A nanobody against the Clp R domain of Chlamydia pneumoniae

The target was the Clp R domain of the probable ATP-dependent Clp protease ATP-binding subunit: FEKFTNRAKQVIKLAKKEAQRLNHNYLGTEHILLGLLKLGQGVAVNVLRNLGIDFDTARQEVERLIGYGPEIQVYGDPALTGRVKKSFESANEEASLLEHNYVGTEHLLLGILHQSDSVALQVLENLHIDPREVRKEILKELET

The starting binder was a nanobody (VHH): EVQLVESGGRLVRTGGSLRLSCAASGSVSSIASMGWFRQAPGKEREVVALIEVLVGETWHADFVKGRFTISRDNAKNTVYLQMNSLKPEDTAVYYCAAGGRRSGTTYWGQGTQVTVSS

Numbering is sequential along each chain and follows no antibody scheme. Structures and the effects of each change were inferred by computation, not measured.

The site centred on a target helix ending in R64, L65 and I66, and the loop from G67 to I72 that followed it. Binder G100, in CDR3, paired backbone to backbone with target Y68, while CDR1 lay against target G67 and Y68. Framework F37 covered target P70 and I72, and CDR2 reached target N25, Y26, T81, R83 and V119. Each step changed the parent, meaning the best binder so far.

The first step introduced T105S, and predicted binding was essentially unchanged. Neither threonine nor the smaller serine made a lasting contact from this CDR3 position. The parent was kept.

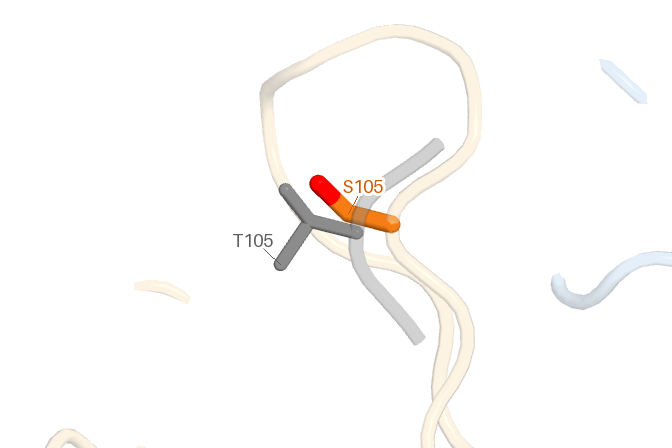
T105S, with the old side chain gray and the new one orange; target residues, blue in close-ups, are too distant to appear. Here and below, any dashes link polar atoms that lie close in one sampled model; the text goes by what most predictions agree on, which may be fewer bonds.

The R102V variant was predicted to bind slightly better and became the parent. Both side chains only grazed target Y68 from CDR3, so the contacts did not explain the gain.

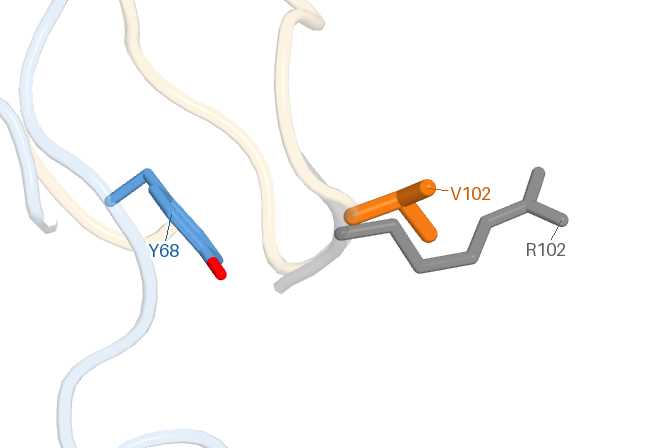
R102V beside target Y68.

Relative to this parent, T106F made the modelled interaction far weaker and was dropped. The CDR3 threonine had rested on target P70 and hydrogen-bonded to the E71 backbone, whereas the variant could not be placed reliably. Phenylalanine lacks a hydroxyl and was probably too large to sit against the loop.

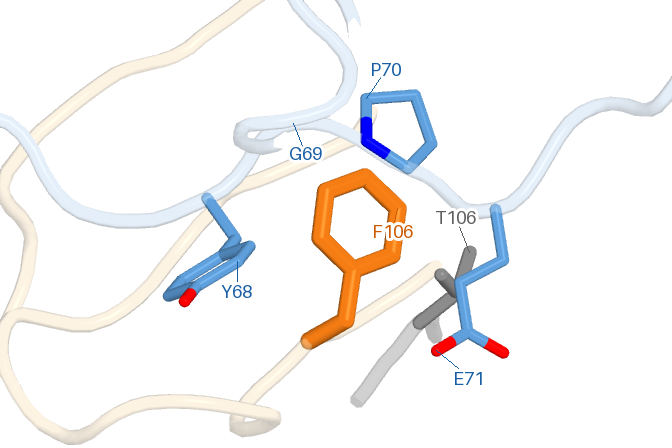
T106F with target Y68, G69, P70 and E71.

For E57T/R101W/T105S/T106S, the computed verdict was beneficial, and all four changes were carried forward. Binder R101 had hydrogen-bonded to the backbone of target R64 and L65. Tryptophan instead lay across R64 through G67, plausibly a good match of a broad ring to an exposed helix end. In CDR2, T57 gave up contact with target T81 and a salt bridge to R83, and merely brushed V119. Binder S105 skimmed target G69, while S106 kept the bond to the E71 backbone and shifted its packing from P70 to E71. Elsewhere, binder L50 met target Y26, and binder E52 hydrogen-bonded to that tyrosine while approaching the like charge of target E30. This step alone could not apportion the credit.

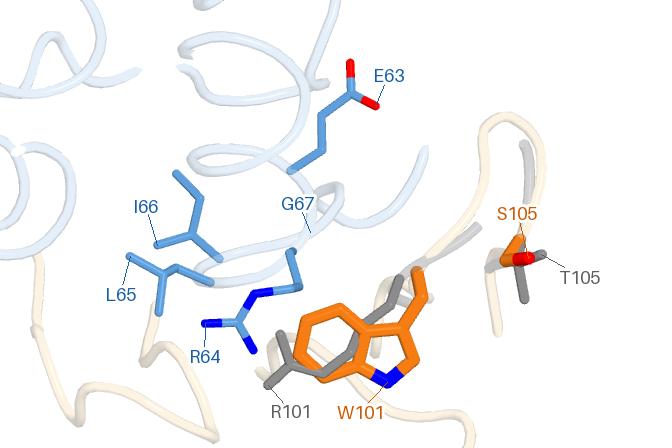
R101W and T105S with target E63 through G67.

Against the new parent, S33I tied on predicted affinity and was not kept. This CDR1 position exchanged a hydrogen bond to the target Y68 backbone for packing against Y68 and G69, perhaps an even trade.

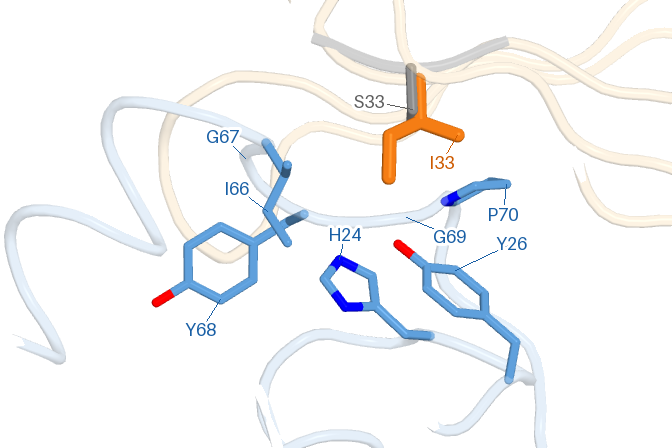
S33I with target H24, Y26 and I66 through P70.

When V55L was introduced in CDR2, expected binding stayed about the same, as did the parent. Leucine retained target L65 and reached V119, while binder W59 and S106 picked up target T81 and P70, respectively. The added contacts brought no evident benefit.

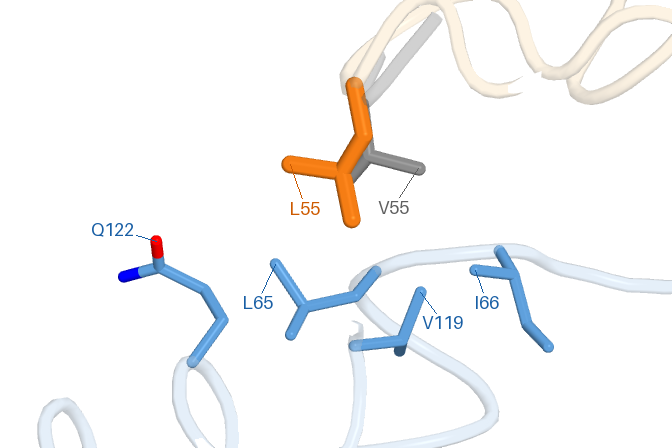
V55L with target L65, I66, V119 and Q122.

The A32V/W101L variant was predicted to bind far worse and was discarded. In CDR1, valine added target I66 to alanine's contact with G67, but L101 retained only target R64 from the stretch that tryptophan had covered. Binder S106 also lost its hold on target E71. Crowding at position 32, lost coverage at 101, or both could have been responsible.

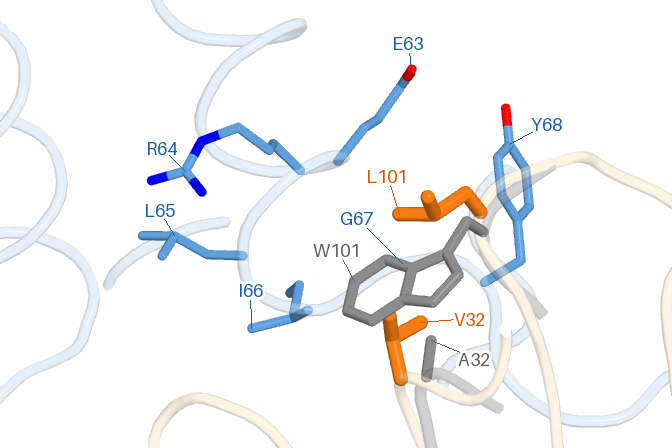
A32V and W101L with target E63 through Y68.

A32G/S33I/W101R/V102L made the modelled interaction neither stronger nor weaker, so the parent stood. Binder G32 left target G67 and scarcely reached I66, L102 made no stable contact, and I33 spread over target H24, I66, Y68 and G69. Binder R101 lay on target G67 and bonded to the R64 backbone, close to that residue's positive charge. Among other shifts, binder S103 lost target Y68. Gains and losses may have cancelled.

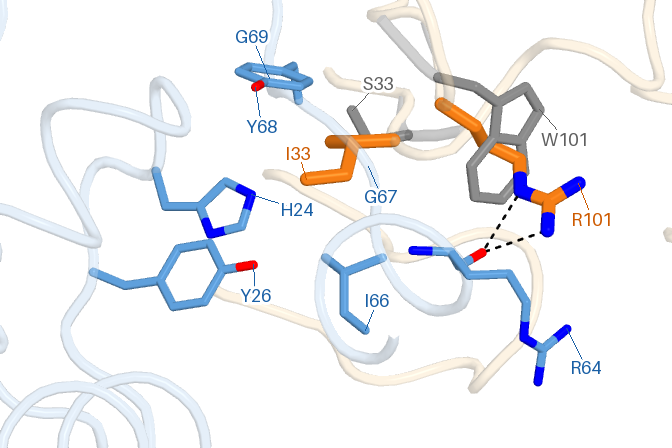
S33I and W101R with target H24, Y26, R64 and I66 through G69.

For V102K, the computed effect was inconsequential, and valine stayed. Lysine likewise only brushed target Y68, and binder V55 slid from target L65 to I66.

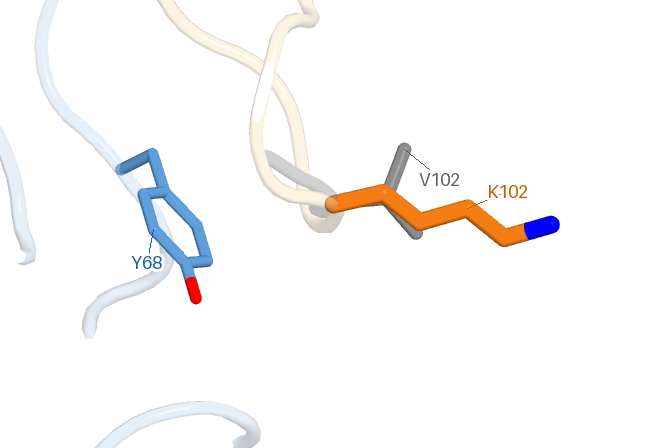
V102K beside target Y68.

Against the parent, E52T/V102M won on predicted affinity and was adopted. In CDR2, threonine preserved glutamate's contact with target I66, gave up its hydrogen bond to Y26 and removed the negative charge beside target E30. Methionine, like valine, hardly reached target Y68. Relief of charge repulsion was a plausible explanation, although neither change was tested alone.

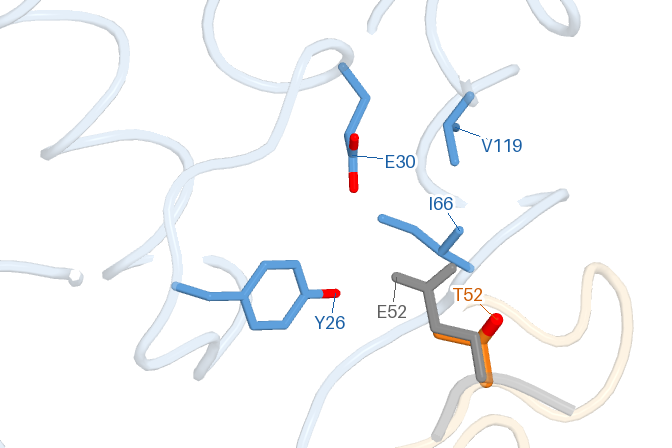
E52T with target Y26, E30, I66 and V119.

When A32V was introduced alone, predicted binding was severely impaired, and alanine was retained. It had fitted against target G67, but the variant found no dependable binding position. Glycine lets a partner approach the backbone closely, probably leaving too little room here for a branched side chain.

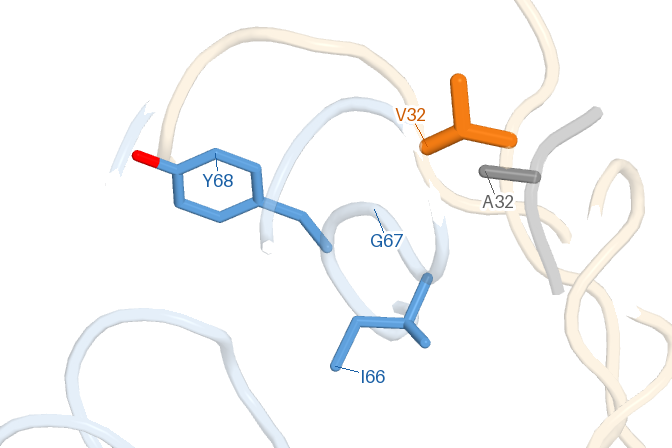
A32V with target I66, G67 and Y68.

The S103F variant was expected to bind worse and was set aside. Both side chains lay against target Y68 from CDR3. Framework E44 gained a hydrogen bond to target Y75, but binder A32 lost target G67, suggesting that the ring shifted the nanobody's seating.

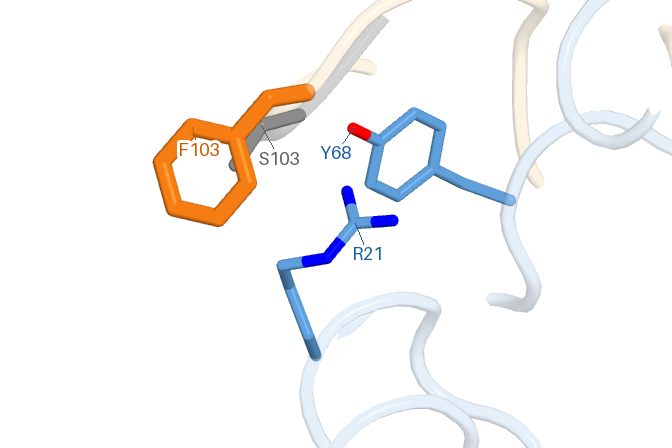
S103F with target R21 and Y68.

Relative to the parent, S33W made the modelled interaction far weaker and was rejected. Serine had bonded to the target Y68 backbone, while tryptophan yielded no trustworthy arrangement of the complex. Its rigid ring probably exceeded the available space.

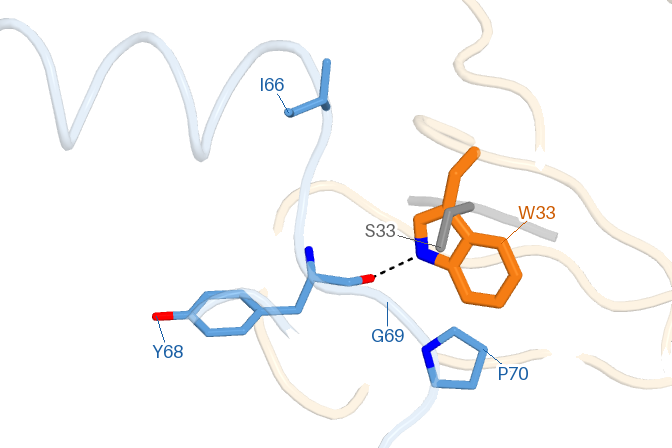
S33W with target I66, Y68, G69 and P70.

For W101R, the computed verdict was strongly detrimental, so tryptophan remained. Packing against target R64 and G67 gave way to a hydrogen bond with the R64 backbone, and new contacts from binder V47, L50 and V55 did not compensate. This isolated reversal suggested that the helix end preferred aromatic coverage to another positive charge, although arginine had been tolerated earlier alongside A32G/S33I/V102L.

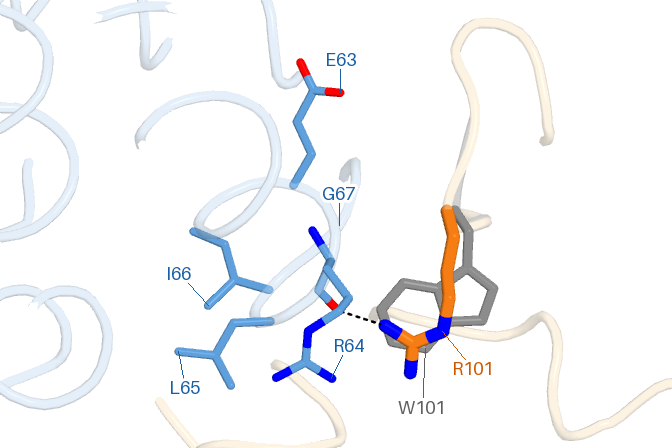
W101R with target E63 through G67.

Tried against the current parent, S33I won slightly on predicted affinity and was carried forward. Isoleucine again replaced the backbone hydrogen bond with packing against target Y68 and G69, but now also reached I66, as did binder V55. The parent had acquired E52T/V102M since the same change tied, so the small benefit may have depended on the surroundings of target I66.

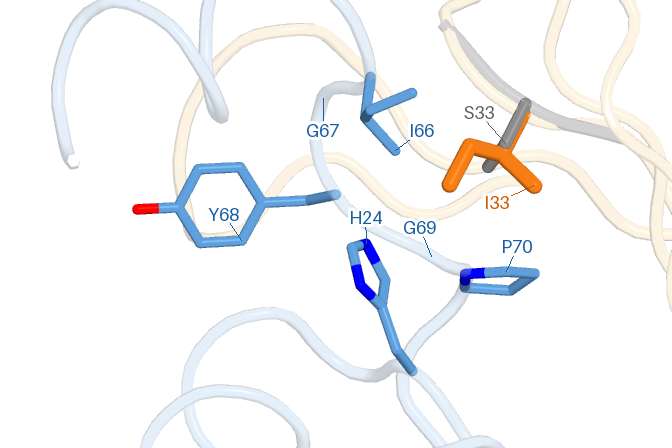
S33I with target H24 and I66 through P70.

When I33S/L54R/W101R/M102K was introduced, predicted binding fell sharply, and the parent was retained. Binder S33 and R101 traded packing for hydrogen bonds to the backbones of target Y68 and R64, respectively. In CDR2, L54 had only skimmed target R64 and L65. Arginine lay on L65 and bonded to the R64 backbone, bringing like charges together. Binder K102 stayed peripheral, and V55 lost target I66. Lost packing and repulsion probably contributed, but their shares could not be separated.

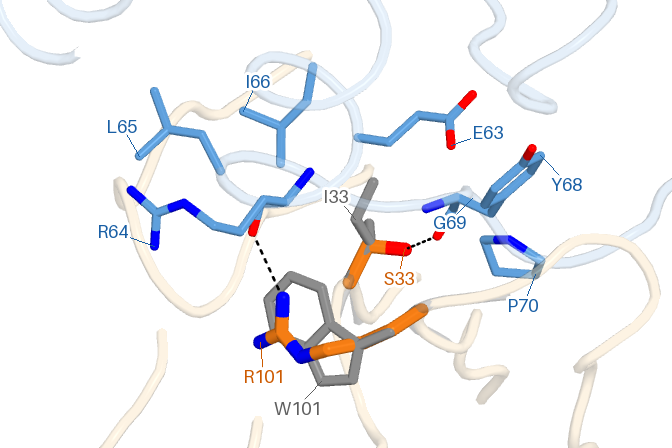
I33S and W101R with target E63 through I66 and Y68 through P70.

The best design carried S33I/E52T/E57T/R101W/R102M/T105S/T106S and was predicted to bind far better than the start, with a confidently modelled interface: EVQLVESGGRLVRTGGSLRLSCAASGSVSSIAIMGWFRQAPGKEREVVALITVLVGTTWHADFVKGRFTISRDNAKNTVYLQMNSLKPEDTAVYYCAAGGWMSGSSYWGQGTQVTVSS

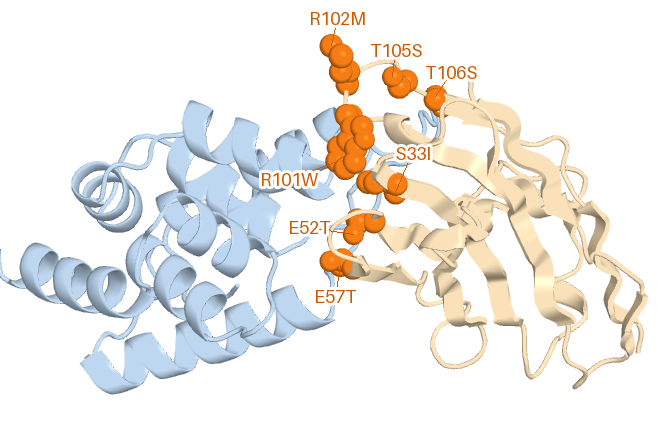
The final complex, with the target pale blue, the binder pale orange and side chains differing from the start as orange spheres.

For this target, the predictions favored nonpolar coverage of the helix end and the adjoining loop. Binder W101 covered target R64, I66 and G67, and had the clearest individual support among the adopted changes. Medium-sized, uncharged side chains at binder positions 33, 52 and 55 gathered around target I66, with isoleucine at 33 offering a slight, context-dependent advantage. Binder G100 and S106 supplied hydrogen bonds to the target backbone at Y68 and E71. Binder F37, R45, A97 and W108 covered target P70 and I72, while binder V47, L50 and W59 met target N25 and Y26, although these supporting positions were never varied.

The predictions also favored small residues where the binder pressed against the loop: alanine at 32, serine at 103, and serine or threonine at 106. They disfavored valine at 32, tryptophan at 33, phenylalanine at 103 or 106 and, in most settings, arginine at 101. More tentatively, because the evidence came from combined changes, they favored keeping negative charge away from target E30 and additional positive charge away from target R64.